# Minibinder mutations against an alkylhydroperoxidase AhpD family core domain protein

Target sequence: MEIKNPMEVFQNEAPEVAAAFNNLIGALSSTGGLDARTQQLIYIGMKASQGDAGAVIAHTPMAKQAGATREELKDTILLTLTVSGIKGVVTCLQGALSAYDNC

Starting binder: SETPKERYKRMANFGFEEALKHVEETAKRLKKSGKYTPEEVEEIKEKLQGQAHFAYYIPQQMAN

Computed backbone of the complex, before any changes:
């Protein structure tokens, strides 16, 4: 499948901003206040609240590798009911649990 | 024999492939629903593919 990669467009059109963004990502990964499991679950919750199933699914294997349980993943997505209504559940829950079970 | 860094990259790649599969499954479901034109389905698919690429970019940068 051919897929346009918008991150390549970003890097090509704004290389200095993209470099700064990459440095921000690196800094956040090393702040030390959250372990890897907690970081992944928080990220998954934030993306689920936006209805971004791709991000939730893409990050679920890394959450599992970092020690997140199936129940923790489920509860993370369920919490989004309090901020974005049913969107996170209907767009993300099945795909996330499937990705968890299949890795 | 697999190092932690290698396992992280493998999990990130697995997640990306699953996200792309989910995009294709979503597109098929929208087509079968009869509620969307082919152009609308393609626009939705492109948006979802872009989101998957961004989601993969984050762990890609963290692994460096």
């Amino acid at each position: 499948m051919e897929i346009k990669n918008p991150m390549e467009v970003f890097q090509n059109e704004a290389p200095e901003v993209a470099a700064a963004f990459n440095n921000l990502i690196g800094a956040l990964s090393s702040t030390g206040g959250l372990d890897a499991r907690t970081q992944q679950l928080i990220y998954i919750g934030m993306k689920a609240s936006q209805g971004d199933a791709g991000a939730v699914i893409a990050h679920t294997p890394m959450a599992k590798q970092a020690g997140a349980t199936r129940e923790e993943l489920k509860d993370t997505i369920l919490l989004t009911l309090t901020v974005s209504g049913i969107k996170g559940v209907v767009t993300c829950l099945q795909g996330a649990l499937s990705a968890y079970d299949n890795c | 024999s697999e190092t932690p860094k290698e396992r992280y990259k493998r999990m990130a790649n697995f997640g990306f492939e699953e996200a792309l599969k989910h995009v294709e499954e979503t597109a098929k479901r929208l087509k079968k629903s009869g509620k969307y034109t082919p152009e609308e389905v393609e626009e939705i698919k492109e948006k979802l593919q872009g989101q998957a690429h961004f989601a993969y970019y984050i762990p890609q940068q963290m692994a460096n």

All structures and binding outcomes here are predictions, with no experimental measurements behind them.

## Helix 2 and its neighbors on helix 1

Step 1 combined A12M and A55D in the starting binder. Binder A12 had grazed target M62, while binder A55 had rested against target A55 and made a backbone hydrogen bond to target H59. The mutant was predicted to outbind the starting design and became the baseline. M12 packed against target M62, plausibly because its longer nonpolar chain spanned the gap. D55 still touched target A55 but lay near the like-charged target D52. Neither mutation was tested alone.

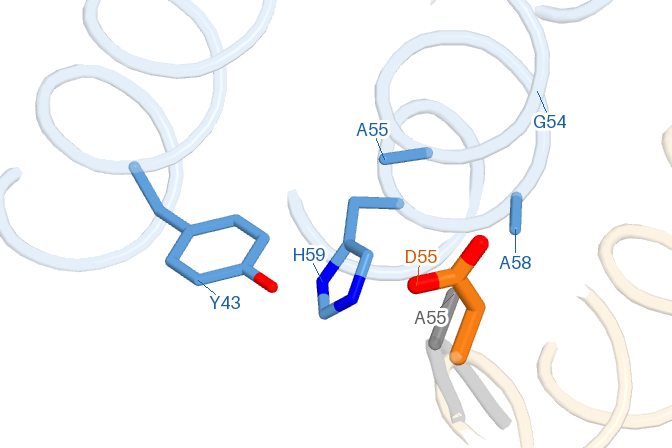
A55D beside target Y43, G54, A55, A58 and H59, with the old side chain gray, the new one orange and target residues blue. In every panel, a dashed line is a polar contact in that particular model; some don't hold up in repeat predictions, and the text doesn't count them.

Step 2 paired F14Y with D55N. Binder F14 had touched target P61, N102 and C103, and D55 had sat by target A55 and D52. Due to these mutations, the modelled interaction was severely undermined, and both were discarded. Y14 kept the same partners, and N55 stayed against target A55 without the charge repulsion, so the contacts did not explain the loss.

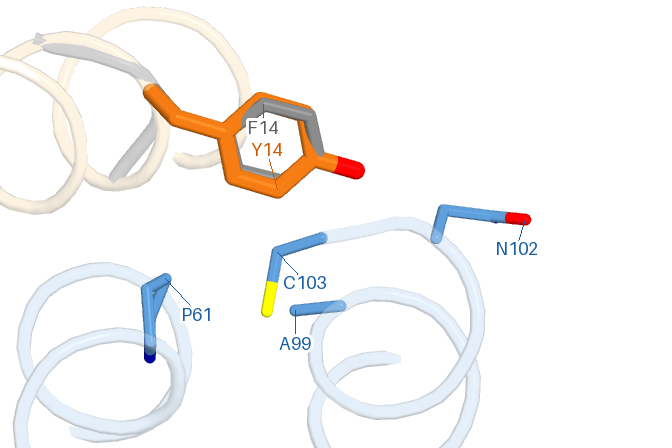
F14Y beside target P61, A99, N102 and C103.

Step 3 introduced F54S where the binder's phenyl ring had lain against target M7 and F21. The predicted effect on binding was strongly detrimental, and F54 was retained. The mutant could not be placed reliably on the target. A small, polar serine probably left this hydrophobic patch uncovered.

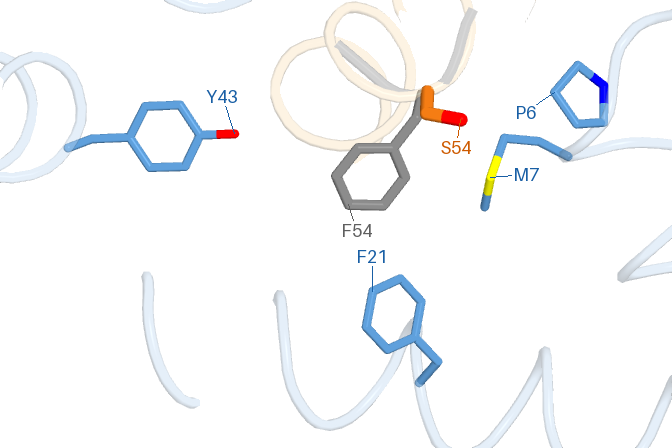
F54S beside target P6, M7, F21 and Y43.

Step 4 made P59L in helix 2, where the proline had contacted target M62. Under this mutation, predicted binding was better, and the baseline was updated. L59 engaged both target H59 and M62, and binder Y8 reached target Q65, although binder H53 lost a hydrogen bond to target N5. Leucine probably filled the site more fully, and it also restored the backbone NH that proline denies a helix.

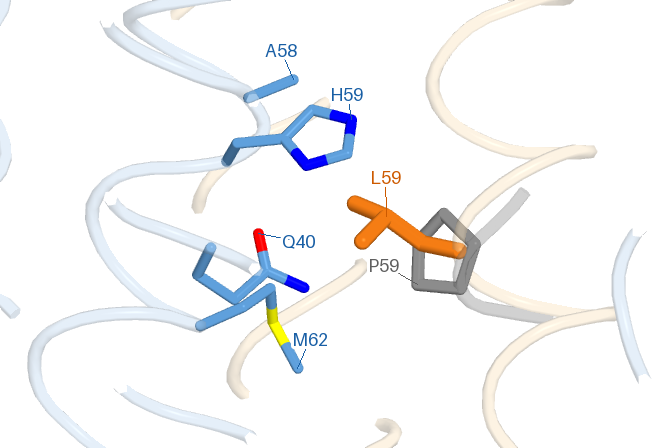
P59L beside target Q40, A58, H59 and M62.

## The end of helix 2 and the opposing helix

Step 5 combined Y8K and M62L. Binder Y8 had touched target M62 and Q65, and binder M62 had touched target S29. With both in the binder, computed affinity held, and the baseline stayed. K8 kept only target M62, while L62 leaned on target I25. Lysine's aliphatic stem may have supplied enough nonpolar surface to stand in for the ring.

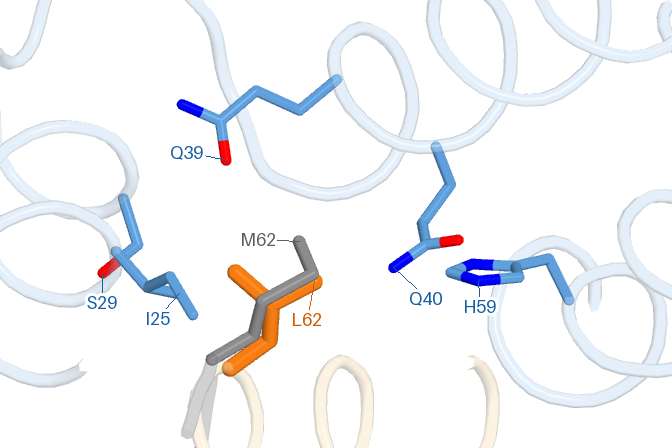
M62L beside target I25, S29, Q39, Q40 and H59.

Step 6 introduced Y8N and A63F. Binder Y8 had lain against target M62 and Q65, whereas A63 had no consistent partner. This binder was predicted to outperform the baseline and replaced it. N8 retained target M62, F63 met target Q40 and M62, and binder M62 moved from target S29 to Y43 and H59. The new ring may have usefully extended the interface, though its contribution was not separated from that of Y8N.

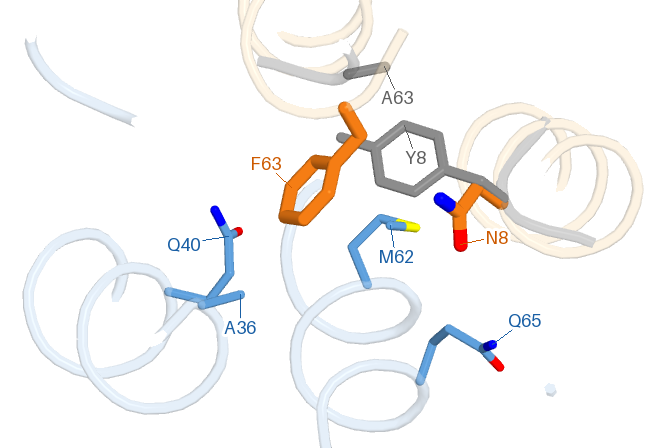
Y8N and A63F beside target A36, Q40, M62 and Q65.

Step 7 tested R7K with D55E. Binder R7 had rested on target Q65. D55, near target D52, had contacted target A55 and A58 and hydrogen-bonded to the former's backbone. The modelled interaction was undisturbed, and neither mutation was kept. K7 hydrogen-bonded to target Q65, while E55 formed hydrogen bonds to target Y43 and H59 and a salt bridge to target K47. These gains may have been offset by desolvation, or by binder M62 losing target Y43 and H59.

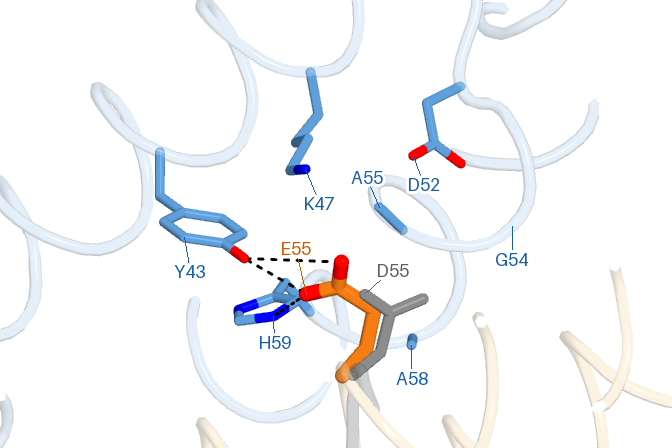
D55E beside target Y43, K47, D52, G54, A55, A58 and H59.

Step 8 joined E18K and M62A. Binder E18 had only brushed target I57, and binder M62 had contacted target Y43 and H59. The predicted effect on binding was neutral, leaving the baseline in place. K18 reached target I57, S98 and A99, hydrogen-bonding to S98, while A62 only skimmed target I25 and S29. Either the methionine contributed little or the lysine compensated for it.

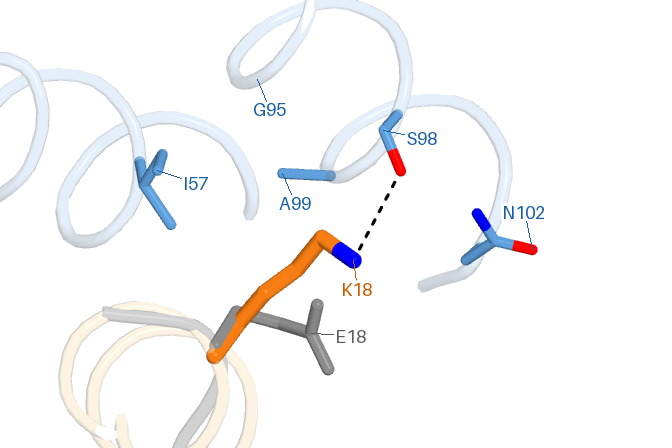
E18K beside target I57, G95, S98, A99 and N102.

## Helix 1 and the flanks of helix 2

Step 9 combined M11I and E42D. Binder M11 had touched target P61, M62, Q65 and C103, while E42 had no regular target contact. Under these mutations, computed binding was unaffected, and neither was adopted. I11 kept all but target C103, and D42 remained unengaged. A branched hydrophobic residue apparently covered this patch adequately.

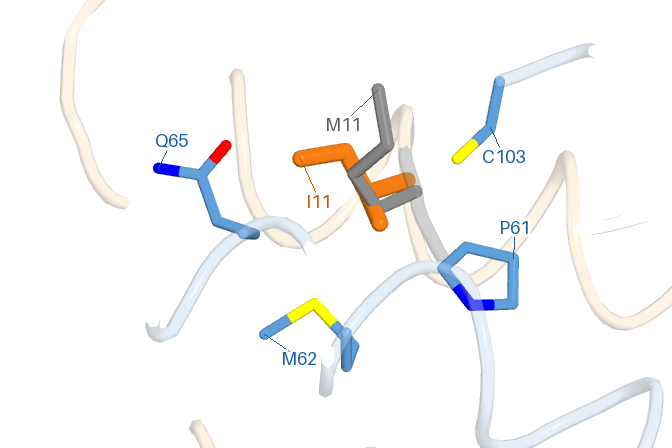
M11I beside target P61, M62, Q65 and C103.

Step 10 made F14L, replacing a ring that had lain against target N102 and C103. With leucine in the binder, predicted affinity held, so the baseline was unchanged. L14 contacted target P61 instead, and binder M11 lost target C103. Contact with the target's C-terminal residues thus seemed dispensable.

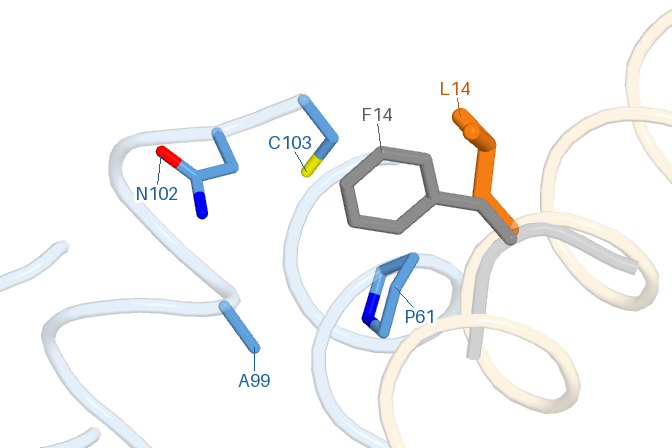
F14L beside target P61, A99, N102 and C103.

Step 11 paired G15L with Y57L. Binder G15 had lightly touched target I57, A58 and P61. Y57 had contacted target M7, Q11, F21 and N22, with hydrogen bonds to Q11 and N22. The mutant was predicted to underperform the baseline by a wide margin and was dropped. No dependable binding geometry emerged. Leucine could not supply tyrosine's hydrogen bonds and may have crowded the space at position 15, so either mutation could have been responsible.

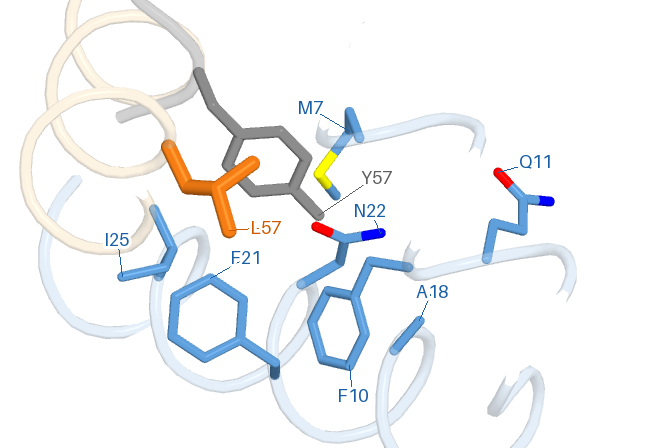
Y57L beside target M7, F10, Q11, A18, F21, N22 and I25.

Step 12 introduced N8R and H22L. Binder N8 had touched target M62, and H22 had touched target A53 and I57. The computed interaction was undisturbed, and the baseline stood. R8 still met target M62, while L22 kept only target A53. Tyrosine, lysine, asparagine and arginine had all reached that methionine from position 8, suggesting little need for a particular side chain.

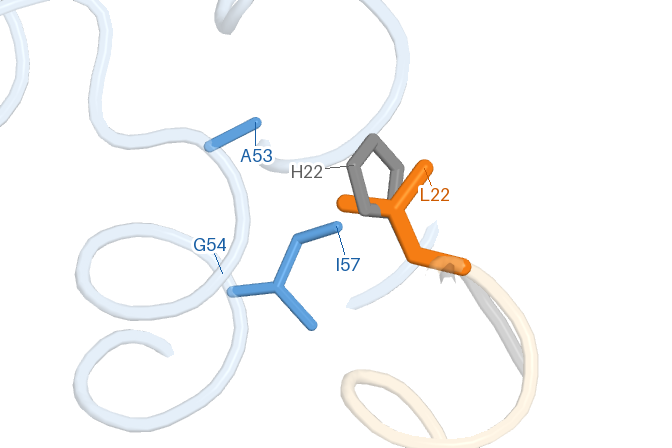
H22L beside target A53, G54 and I57.

## The surface from target D52 to Q65 and outlying positions

Step 13 applied D55A, removing the aspartate that had touched target A55 and A58 near target D52. The predicted effect on binding was neutral, and D55 was retained. The alanine kept contact with target A55, shedding both the hydrogen bond to its backbone and the charge repulsion, which may have cancelled out. This hinted that A12M had driven the gain in step 1, although the surrounding sequence had since changed.

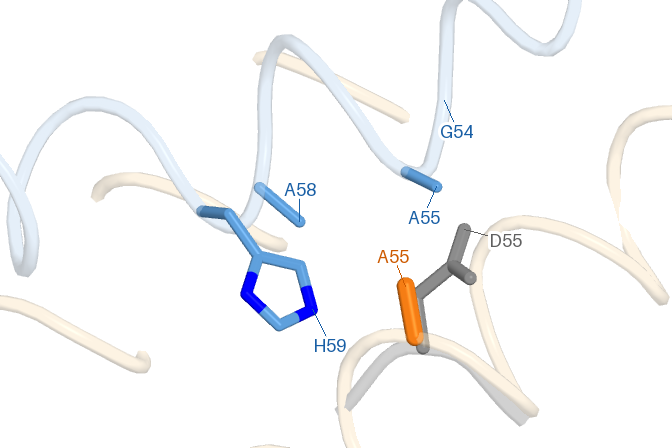
D55A beside target G54, A55, A58 and H59.

Step 14 combined M11R and L59Y. Binder M11 had contacted target P61, M62, Q65 and C103, and L59 had contacted target H59 and M62. Under this pair, predicted binding was far worse, and both were rejected. R11 hydrogen-bonded to target Q65 but approached the like-charged target K64, while Y59 lost target H59. Binder residues 8, 11 and 12 all lost target M62. Repulsion, an oversized ring or both may have disrupted the packing around that methionine.

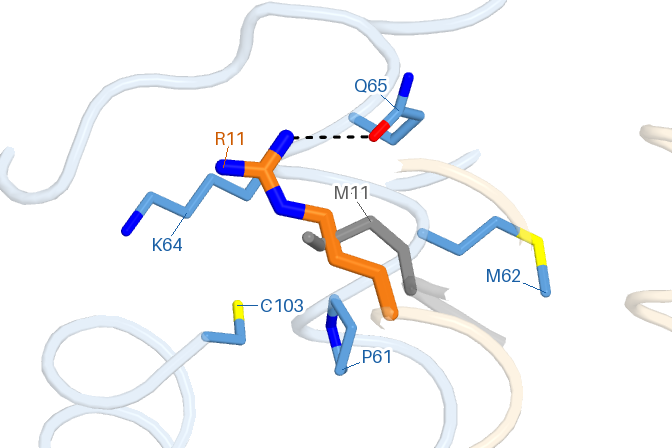
M11R beside target P61, M62, K64, Q65 and C103.

Step 15 made F63H where the binder had met target Q40 and M62. With histidine in place, modelled affinity held, and the baseline kept F63. H63 retained target M62 but not Q40, and binder M62 lost target Y43 and H59. A ring against target M62 may have been sufficient here.

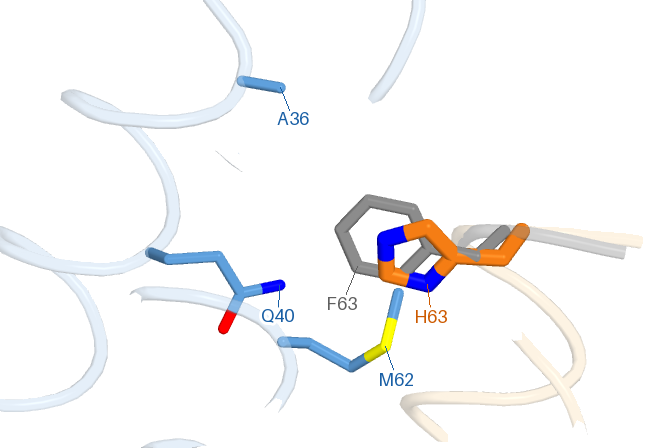
F63H beside target A36, Q40 and M62.

Step 16 paired M11L with F14H. Binder M11 had touched target P61, M62, Q65 and C103, and F14 had touched target N102 and C103. The mutant was predicted to match the baseline and was not carried forward. L11 lost only target C103, which H14 contacted while hydrogen-bonding to the backbone of target N102. Position 11 again appeared to accept another aliphatic residue, and position 14 a different ring.

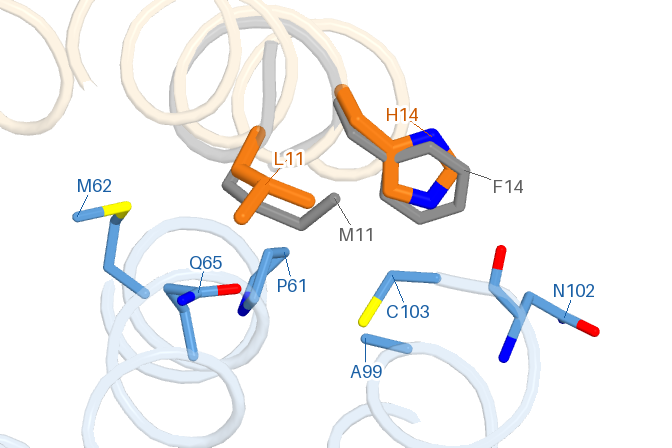
M11L and F14H beside target P61, M62, Q65, A99, N102 and C103.

Step 17 introduced E42G at a helix 2 position with no persistent target partner. The predicted interaction was undisturbed, and E42 stayed. G42 also made no lasting contact, which probably explained the tolerance, despite glycine's low helix propensity.

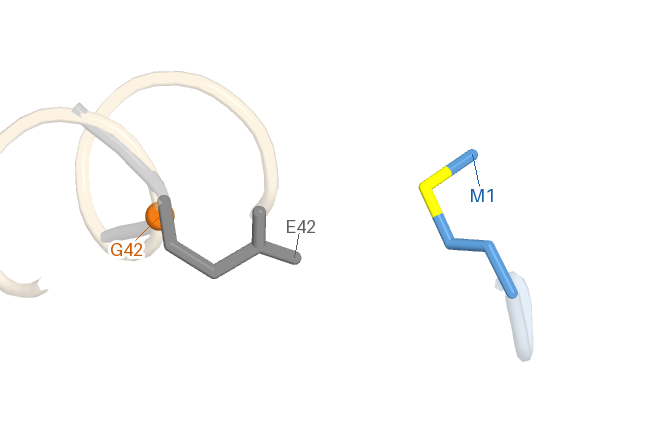
E42G shown with target M1.

Step 18 tested D55Y, replacing the aspartate that had lain against target A55 and A58, close to target D52. The predicted effect on binding was detrimental, and the baseline was retained. Y55 hydrogen-bonded to target D52 and touched target G54, A55 and A58. However, binder M11 lost target M62, and binder M62 lost target Y43 and H59. Since alanine and glutamate had been tolerated, the bulky ring may have shifted the binder unfavorably.

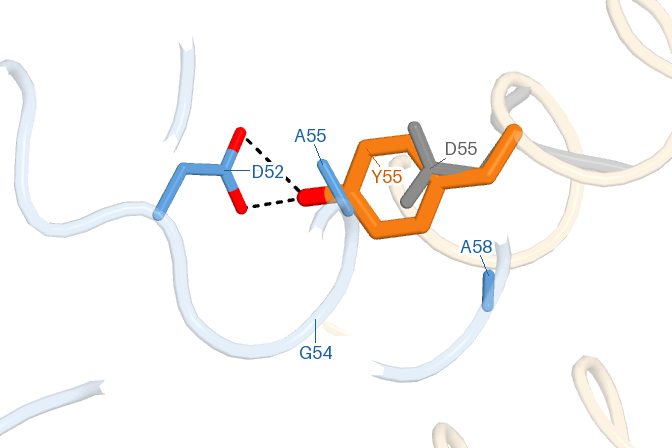
D55Y beside target D52, G54, A55 and A58.

## The interface as a whole

The best design was the baseline from step 6, carrying Y8N, A12M, A55D, P59L and A63F. It was predicted to bind far better than the starting design, with a confidently modelled interface.

Final binder: SETPKERNKRMMNFGFEEALKHVEETAKRLKKSGKYTPEEVEEIKEKLQGQAHFDYYILQQMFN

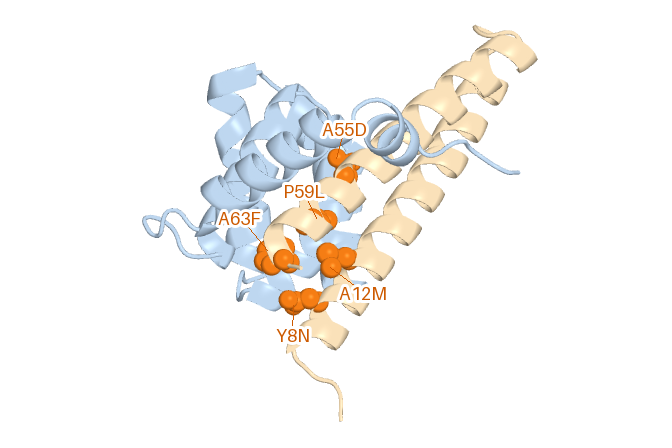
The final complex, with the target pale blue, the binder pale orange and side chains differing from the start as orange spheres.

The predictions favor nonpolar coverage of two target patches. At target M7 and F21, they favor a large hydrophobic residue such as binder F54, flanked by I58 against target F21 and I25 and by Y57, which hydrogen-bonds to target Q11 and N22. Around target H59, P61 and M62, they favor leucine at binder position 59 and an aliphatic residue at 11, probably supported by methionine at 12 and a ring at 63.

Binder positions 7, 8, 18, 22, 42 and 62 appeared permissive, and extra hydrogen bonds or a salt bridge did not reliably improve predicted binding. Position 55 accepted alanine, aspartate or glutamate, and position 14 phenylalanine, leucine or histidine. The predictions argue against serine at 54 and tyrosine at 55. They also disfavor F14Y with D55N, G15L with Y57L, and M11R with L59Y, although the responsible mutation in each pair remained unresolved.